A minibinder against a MarR-type helix-turn-helix protein

The target is an HTH marR-type domain-containing protein, modelled with this sequence: MSASRGDAPRAPEPATPEAPQAPELLSRTALAVFRLNGQFLGVADGLARPAGLTAAWWQVLGAVLSEPLSVAGIARAMGITRQSVQRIADLLVARGLAEYRPNPAHRRAKLLAPTEEGRAAVARITPGHAEFAARLRAQLGGPEGFHRVTTALEELSAALDELPGPPRTPPAAEY

The starting design is a 68-residue minibinder: SELLSAEEIEAEIEYIREVVEGSGNKEAEEAFEYYFDLIANSGDSEEDREYKEILLEQMLNFLPFIPA

Folding the sequences together gives this model.
């Protein structure tokens, strides 16, 4: 029975493709950020390898180039665990790329600082880093294009900082 | 120790791969592929295992964002 559907309720205008639903956009945005992080890790590894560093070693050394930091300070700056930073710091020290120094402000906390060899290793990355940055800038349509992308990412980060985490099941469910 | 062995790292990789491939989500597969490549191009030294643990933590943090 293919009775006429002419009196069927008018189909709602289709969900407009130009305005994706918020949950879909959240997932796409999160996966895009995750993909971008993987891409930057690959770039960093490629830049650091000729200097004898991993991307992680470069990040930790880079964090202490301007001033020595404690392992906790580096972990906060890098957004990774203190345990991971401690392991990397110990490896850098064993390789002669960094050293621990006393912290005059804190009796128990040591500071990690680069050695001369550590500074030289990072300095070997600088020309390749500058070259890649220039190529990326050109790909993004110049300085304004690069700035626009950076600003968009910073706006997303600021918005996330203003939001509480998602609700959790209360502990009462464990009674 | 807290550092995962090479065998434990491989088991975590296989778990993550099963989740990602089982999702059928091509955007997720492409995103995670960058991480699988970084791991595959690394060795098994203590330094390499430290790096792989960081990568695994990042991948695990993003699994919940793969659409159902």
């Amino acid at each position: 029975m293919s009775a006429s559907r002419g009196d069927a309720p008018r189909a709602p205008e289709p969900a407009t493709p130009e305005a994706p639903q918020a949950p879909e956009l959240l997932s796409r945005t999160a996966l895009a950020v995750f993909r971008l992080n993987g891409q930057f890790l690959g770039v960093a590894d490629g830049l650091a390898r000729p200097a004898g560093l991993t991307a992680a070693w470069w990040q930790v050394l880079g964090a202490v180039l301007s001033e020595p930091l404690s392992v906790a300070g580096i972990a906060r700056a890098m957004g990774i665990t203190r345990q991971s930073v401690q392991r990397i710091a110990d490896l850098l020290v064993a390789r002669g790329l960094a050293e621990y120094r006393p912290n005059p402000a804190h009796r128990r906390a040591k500071l990690l600082a680069p050695t001369e060899e550590g500074r030289a290793a990072v300095a070997r990355i600088t020309p390749g880093h500058a070259e890649f940055a220039a190529r990326l800038r050109a790909q993004l349509g110049g300085p304004e294009g690069f700035h626009r992308v950076t600003t968009a990412l910073e706006e997303l980060s600021a918005a996330l900082d203003e939001l509480p985490g998602p609700p959790r099941t209360p502990p009462a469910a464990e009674y | 120790s807290e550092l995962l062995s090479a065998e434990e790292i491989e088991a975590e990789i296989e778990y993550i791969r099963e989740v990602v491939e089982g999702s059928g989500n091509k955007e997720a597969e492409e995103a995670f592929e960058y991480y699988f490549d970084l791991i595959a191009n690394s060795g098994d030294s203590e330094e390499d295992r430290e790096y792989k643990e960081i990568l695994l933590e990042q991948m695990l943090n993003f699994l919940p964002f793969i659409p159902a």

The site is largely helical. On one side, the target's Ala30, Leu31, Phe34 and Gly38 offer a nonpolar surface bordered by Arg35, Asn37 and Gln39. On the other, its Trp57, Ile80 and Ile88 accompany the positively charged Arg87. The binder meets these surfaces mainly with its second and third helices.

All structures and binding outcomes described here are computed, and none is measured. Each candidate is made by substituting residues in the incumbent, the best binder so far.

The first candidate changes Phe32 to Lys and Glu50 to Asp. Phe32, in the binder's second helix, rests against target Phe34, while Glu50, in the third, lies against target Arg87 and Ile88 and forms a salt bridge with the arginine. The predicted effect on binding is negligible, and the starting design stays. Lys32 only grazes target Phe34, and Asp50 keeps the salt bridge without the packing. Neither original packing contact seems essential, although small gains elsewhere may compensate.

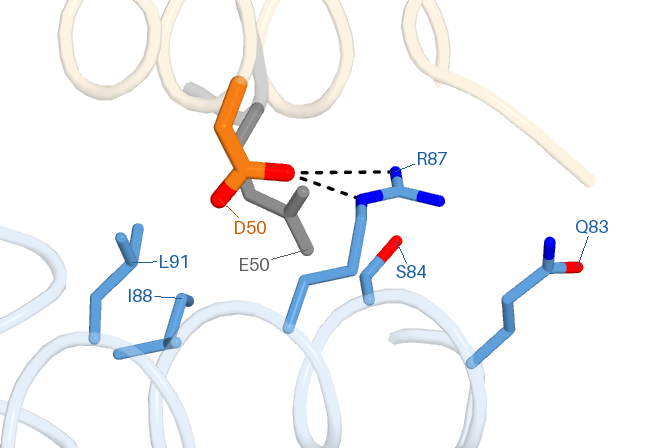
Glu50 to Asp is shown near target Arg87 and Ile88, with the old side chain gray, the new one orange and target residues blue. These views use one predicted model apiece and draw its polar contacts as dashes; the text follows the consensus of the predictions, so the two can differ.

The next candidate combines Glu30 to Gln, Ala31 to Lys and Met59 to Phe. Glu30 pairs with target Arg35, Ala31 sits against target Phe34 and Arg35, and Met59 reaches the same Phe34 from the third helix. Introduced into this binder, the set is a severe setback for predicted binding. No reliable bound arrangement emerges. A long, positive lysine beside target Arg35 could cause both crowding and repulsion, but its effect cannot be separated from the others.

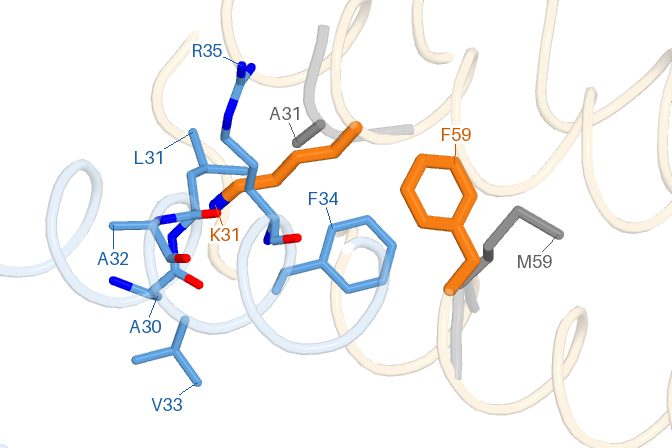
Ala31 to Lys and Met59 to Phe are overlaid on the earlier design's pose, near target Leu31, Phe34 and Arg35.

Tyr35 to Asn comes with Glu47 to Arg and Tyr51 to Ile. Tyr35 lies over target Phe34 and Gly38, hydrogen bonding to their backbones and to Asn37. Glu47 leans on target Trp57, and Tyr51 skims the region around target Asp45. In this variant, modelled recognition of the target is far poorer, and the binder cannot be placed with confidence. Asparagine probably lacks the reach and surface of the tyrosine, though the charge reversal at position 47 may also contribute.

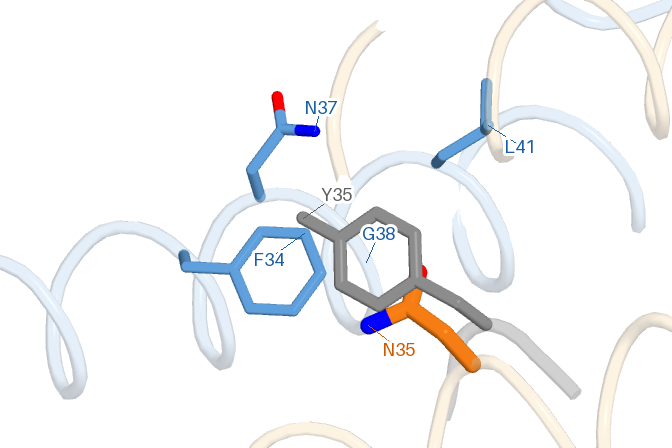
Tyr35 to Asn is shown with target Phe34, Asn37, Gly38 and Leu41.

Another candidate carries Ala31 to Glu, Tyr35 to Ile and Phe62 to Val. All three original residues touch target Phe34, and Phe62 also meets target Ala30. Versus the incumbent, this variant is predicted to be much the weaker binder. Its placement is too uncertain to assign contacts. Isoleucine cannot make the tyrosine's side-chain hydrogen bonds, and glutamate brings bulk and charge to a nonpolar contact, so either could be responsible.

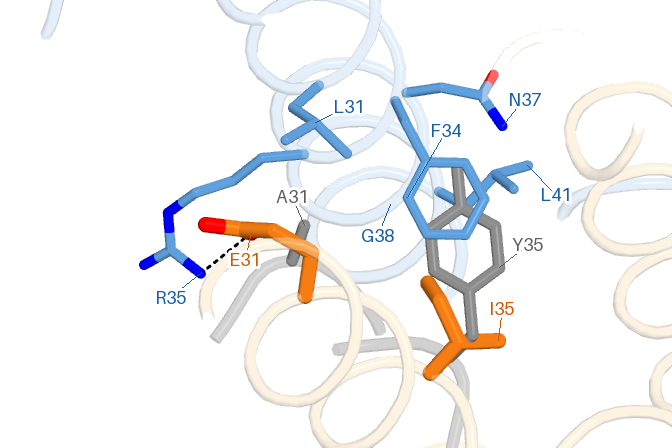
Tyr35 to Ile and Ala31 to Glu are shown with target Phe34, Arg35, Asn37 and Gly38.

Phe32 to Thr and Glu47 to Tyr alter the residues that meet target Phe34 and Trp57, respectively. Predicted affinity goes down, and no dependable complex is obtained. Since position 32 tolerates lysine, suspicion falls on the loss of Glu47, although threonine, which favors helices less, may carry its own cost.

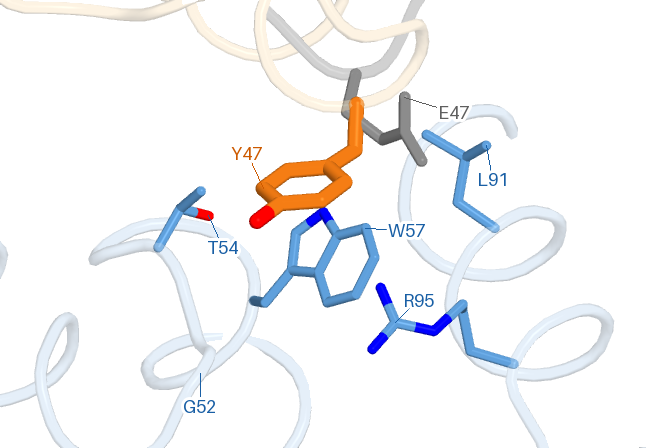
Glu47 to Tyr is shown with target Trp57, Leu91 and Arg95.

Ala31 to Gly, Tyr34 to Val and Phe62 to Ala shrink three residues together. Ala31 and Phe62 both contact target Phe34, while the binder's Tyr34 covers target Arg35, Gly38 and Gln39 and hydrogen bonds to the two polar ones. This variant is predicted to bind more tightly than the incumbent, and it takes over. Val34 retains contact with target Gly38 and Gln39, Ala62 still meets target Phe34, and Gly31 makes only slight contact. The binder's Phe65 gains packing against target Leu31 and a backbone hydrogen bond to target Ser27. Less bulk may let the helices settle more comfortably, but the credit belongs to the set.

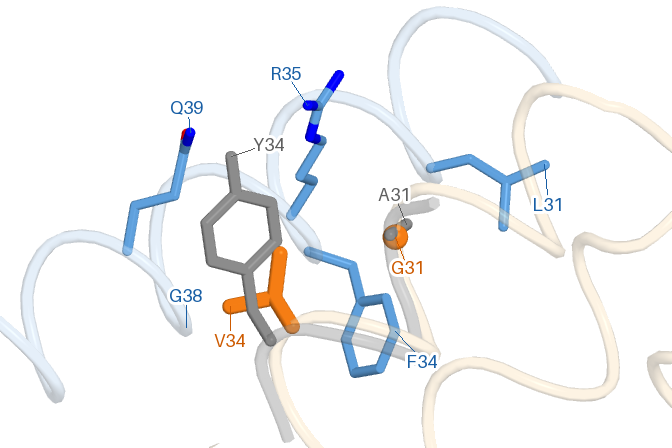
Tyr34 to Val and Ala31 to Gly are shown with target Phe34, Arg35, Gly38 and Gln39.

On this new background, Glu50 to Asp, Glu53 to Val and Glu57 to Ile revise the third helix. Glu50 pairs with target Arg87, Glu53 has no persistent partner here, and Glu57 brushes target Ile80, Thr81 and Ser84. The computed effect is about nil, so the incumbent remains. Asp50 preserves the salt bridge, and neither nonpolar newcomer finds a steady contact. A bridge from binder Asp48 to target Arg49 disappears, perhaps offset by new packing of binder Leu38 against target Leu41.

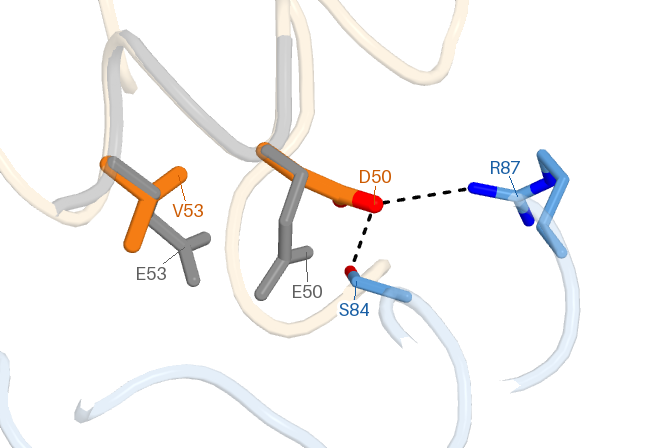
Glu50 to Asp and Glu53 to Val are shown near target Ser84 and Arg87, with the old binder overlaid on the new pose.

Tyr51 to Glu, Ala62 to Met and Phe65 to Trp follow. Tyr51 lightly touches target Leu41, Asp45, Arg49 and Ala55, Ala62 meets target Phe34, and Phe65 engages target Ser27, Ala30 and Leu31. Together they are a neutral change for predicted binding and are not kept. Met62 spreads across target Ala30, Leu31 and Phe34, Trp65 shifts to target Leu26 and Ala30, and Glu51 stays peripheral. The nonpolar patch appears to accept larger side chains without clearly rewarding them.

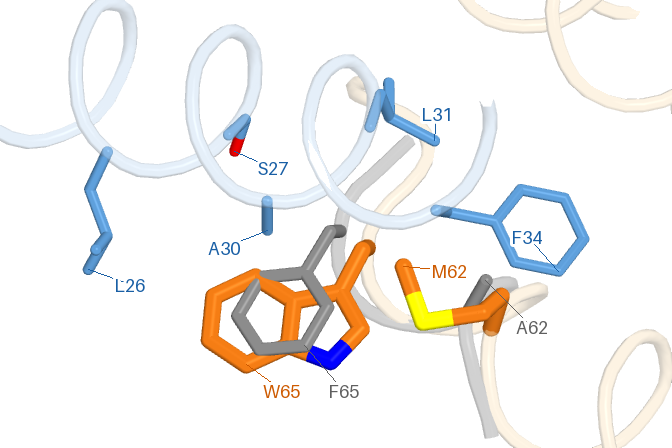
Phe65 to Trp and Ala62 to Met are shown with target Leu26, Ala30, Leu31 and Phe34.

Ser1 to Lys is paired with Leu38 to Arg. The terminal serine grazes target Gln83, and the leucine, in the second helix, rests on target Gly38. Modelled recognition is poorer in this variant. Lys1 has no stable partner. Arg38 reaches target Gly42 and forms a salt bridge with target Asp45, but also approaches target Arg49, which loses its bridge to binder Asp48. Repulsion and the loss of a nonpolar side chain plausibly outweigh the new ion pair.

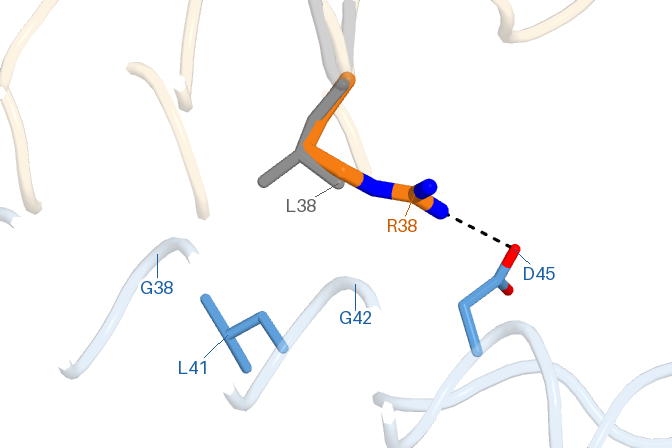
Leu38 to Arg is shown with target Gly38, Leu41, Gly42 and Asp45.

Leu4 to Met changes a loop residue with no lasting target contact, and Tyr51 to Phe removes a hydroxyl from the ring near target Asp45, Arg49 and Ala55. Against the incumbent, this candidate is expected to be the stronger binder, and both substitutions are carried forward. Met4 remains unengaged, and Phe51 touches much the same region just as lightly. The contacts do not explain the gain.

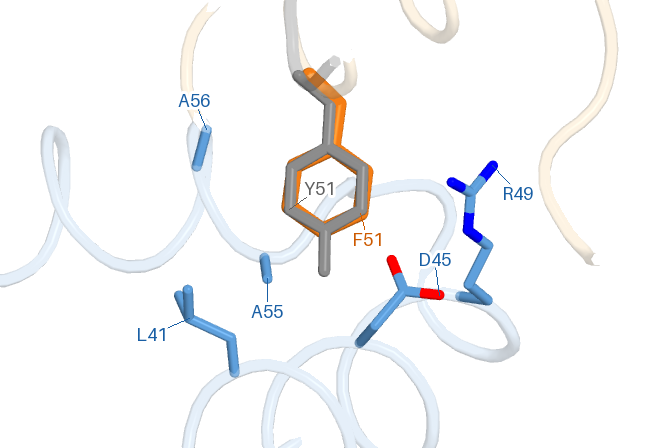
Tyr51 to Phe is shown with target Asp45, Arg49, Ala55 and Ala56.

Ile54 to Lys is made alone, at a third-helix position nestled against target Ile80, Ser84 and Ile88. Predicted affinity falls sharply. Lys54 hydrogen bonds to target Ser84 but gives up the packing against both isoleucines, and binder Glu27 and Ala28 lose contact with target Leu31. One hydrogen bond apparently cannot repay the cost of putting a charge into this hydrophobic contact.

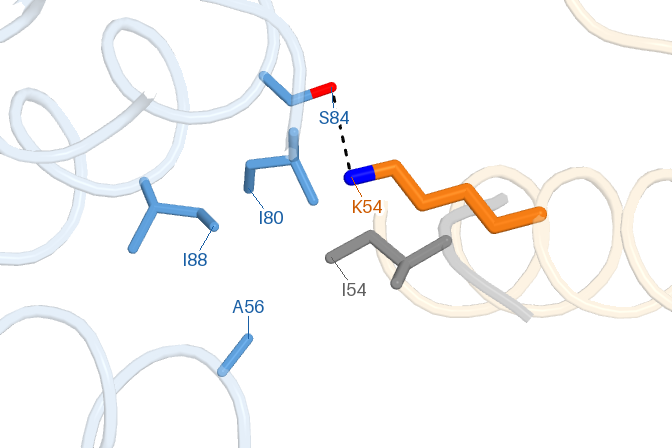
Ile54 to Lys is shown with target Ile80, Ser84 and Ile88.

Glu30 to Phe and Glu50 to Tyr exchange two acids for aromatic rings. Glu30 now scarcely reaches target Arg35, while Glu50 still meets target Ile88 and pairs with Arg87. The variant is modelled as binding less tightly than the incumbent. Phe30 engages target Arg35, and Tyr50 lies against target Arg87 and Leu91 without a salt bridge, but binder Glu27 and Ala28 again leave target Leu31. The rings may win local contacts at the expense of the overall fit.

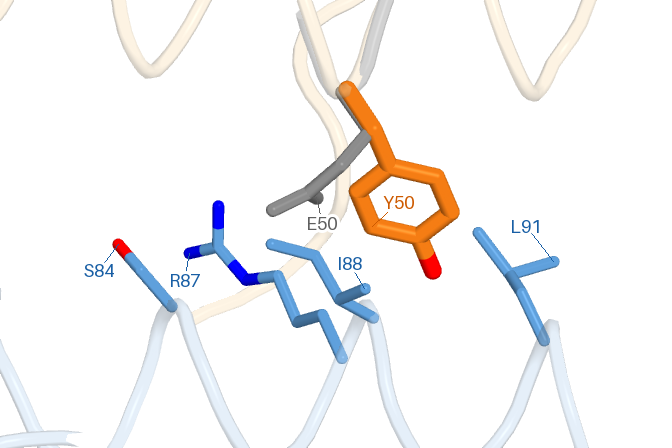
Glu50 to Tyr is shown with target Arg87, Ile88 and Leu91.

Ser42 to Leu lies in the loop between the second and third helices, where the serine just reaches target Arg49. The predicted effect is favorable, and this candidate becomes the incumbent. Leu42 itself only brushes target Asp45 and Arg49, but binder Leu38 gains packing against target Leu41 and Gly42. The benefit belongs to this single substitution and may be indirect, through better seating of the neighboring helix.

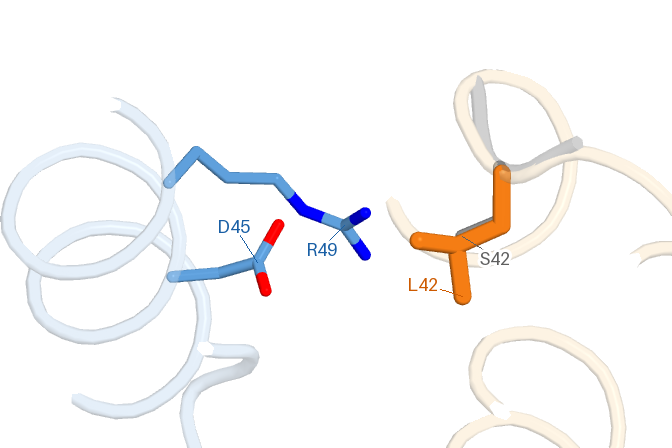
Ser42 to Leu is shown with target Asp45 and Arg49.

Glu2 to Pro accompanies Glu50 to Ala. Glu2, in the opening loop, has no steady partner, whereas Glu50 has its contacts with target Arg87 and Ile88. Introduced together, they improve predicted binding, and both are kept. Ala50 still touches target Arg87, Pro2 grazes it and binder Leu3 settles against it, while binder Ser1 hydrogen bonds to target Gln83. Proline may steady the loop in a useful position. Whichever substitution matters more, the salt bridge from position 50 appears dispensable here.

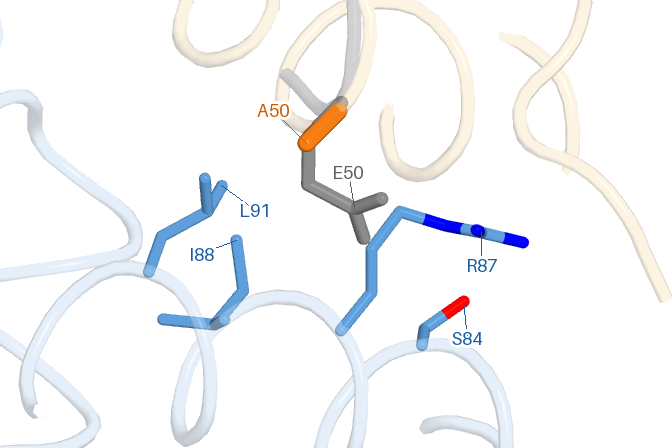
Glu50 to Ala is shown with target Ser84, Arg87 and Ile88.

Pro2 to Gln and Leu55 to Lys replace residues in slight contact with target Arg87 and Leu41, respectively. In this variant, computed recognition is far poorer. Gln2 makes a backbone hydrogen bond to target Arg87, and Lys55 has no steady partner. The hydrogen bond to target Gln83 is lost, as are the contacts of binder Glu27 and Ala28 with target Leu31. Leu55 may support the binder's own fold, or the loop may loosen without proline; the pair leaves this unresolved.

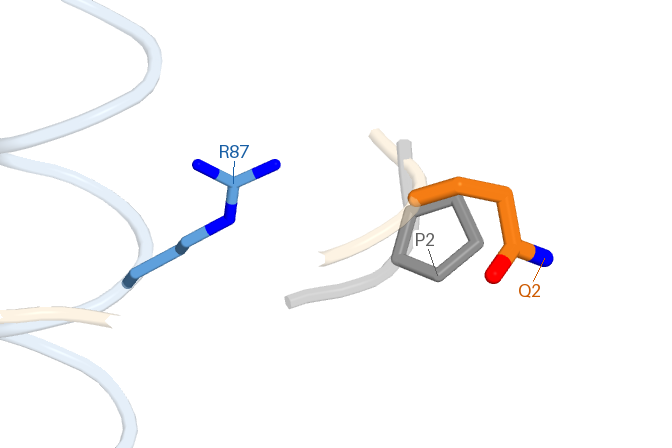
Pro2 to Gln is shown with target Arg87.

Glu47 to Asn changes a residue that, in the incumbent, rests on target Trp57 and forms a salt bridge with target Arg95. The variant is predicted to be the weaker binder. Asn47 keeps the tryptophan contact but loses the bridge, and binder Glu27 slips from target Leu31. The negative charge probably matters, in keeping with the earlier candidates bearing arginine or tyrosine here.

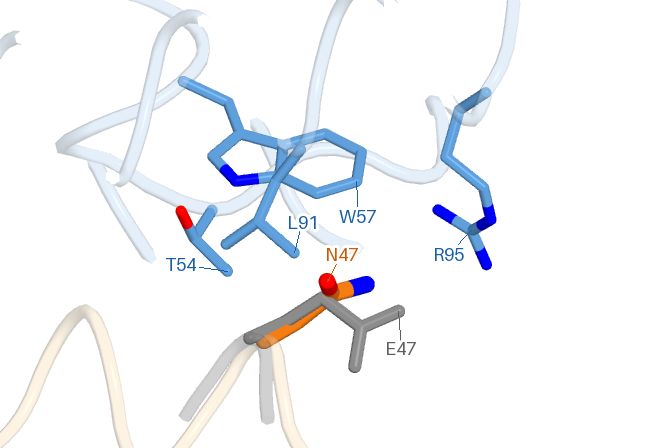
Glu47 to Asn is shown with target Trp57 and Arg95.

Glu57 to Val replaces a side chain that now hydrogen bonds to target Ser84 and the backbone of target Thr81. Predicted affinity drops. Val57 makes neither bond and merely grazes the threonine, which likely accounts for the loss. Isoleucine at this position was part of a neutral candidate, but the glutamate in that earlier incumbent was not making these bonds.

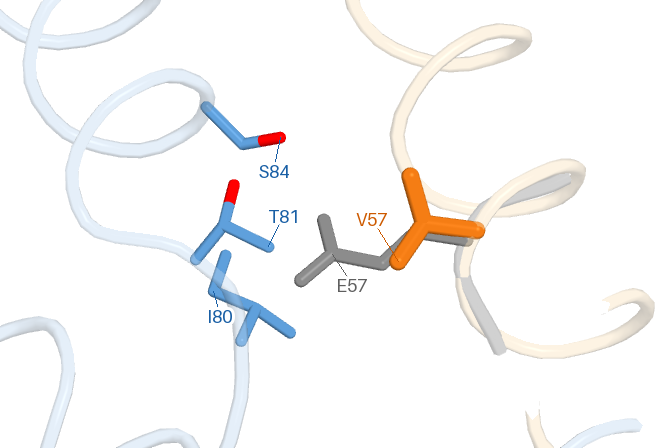
Glu57 to Val is shown with target Ile80, Thr81 and Ser84.

The best design overall carries Glu2 to Pro, Leu4 to Met, Ala31 to Gly, Tyr34 to Val, Ser42 to Leu, Glu50 to Ala, Tyr51 to Phe and Phe62 to Ala. Its interface is confidently modelled, and its predicted binding is far better than that of the starting design.

Its sequence is: SPLMSAEEIEAEIEYIREVVEGSGNKEAEEGFEVYFDLIANLGDSEEDRAFKEILLEQMLNALPFIPA

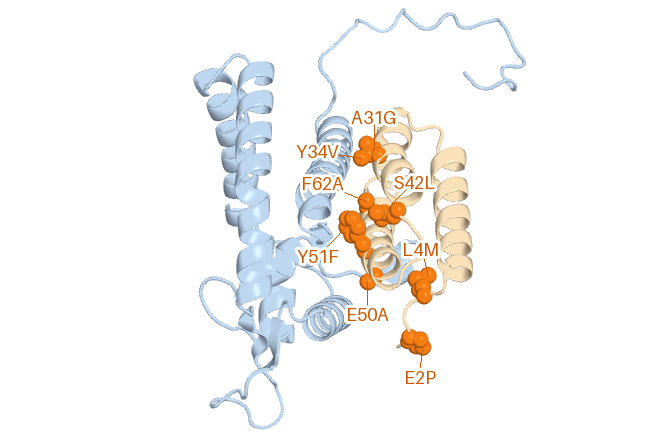
The final complex is shown with the target pale blue, the binder pale orange and side chains that differ from the start as orange spheres.

Around target Phe34 and Gly38, the predictions favor a close, largely nonpolar fit. Binder Tyr35 supplies both a ring and hydrogen bonds, supported by Leu38, Met59 and Phe65, although its importance is inferred only from combined substitutions. Smaller residues at binder positions 31, 34 and 62 are favored as a group, and leucine is preferred to serine at 42. Across the site, the clearest preferences are for hydrophobic Ile54 against target Ile80 and Ile88, acidic Glu47 beside target Arg95, and Glu57 as a hydrogen-bond acceptor for target Thr81 and Ser84. The binder's Pro2 with Ala50, and Met4 with Phe51, are supported only as pairs.

The predictions argue most directly against lysine at binder position 54 and against giving up the polar contacts of 47 and 57. With less certainty, they disfavor long charged residues at 31, replacement of Tyr35, positive charge at 38 or 55, and aromatic rings at 30 and 50 together.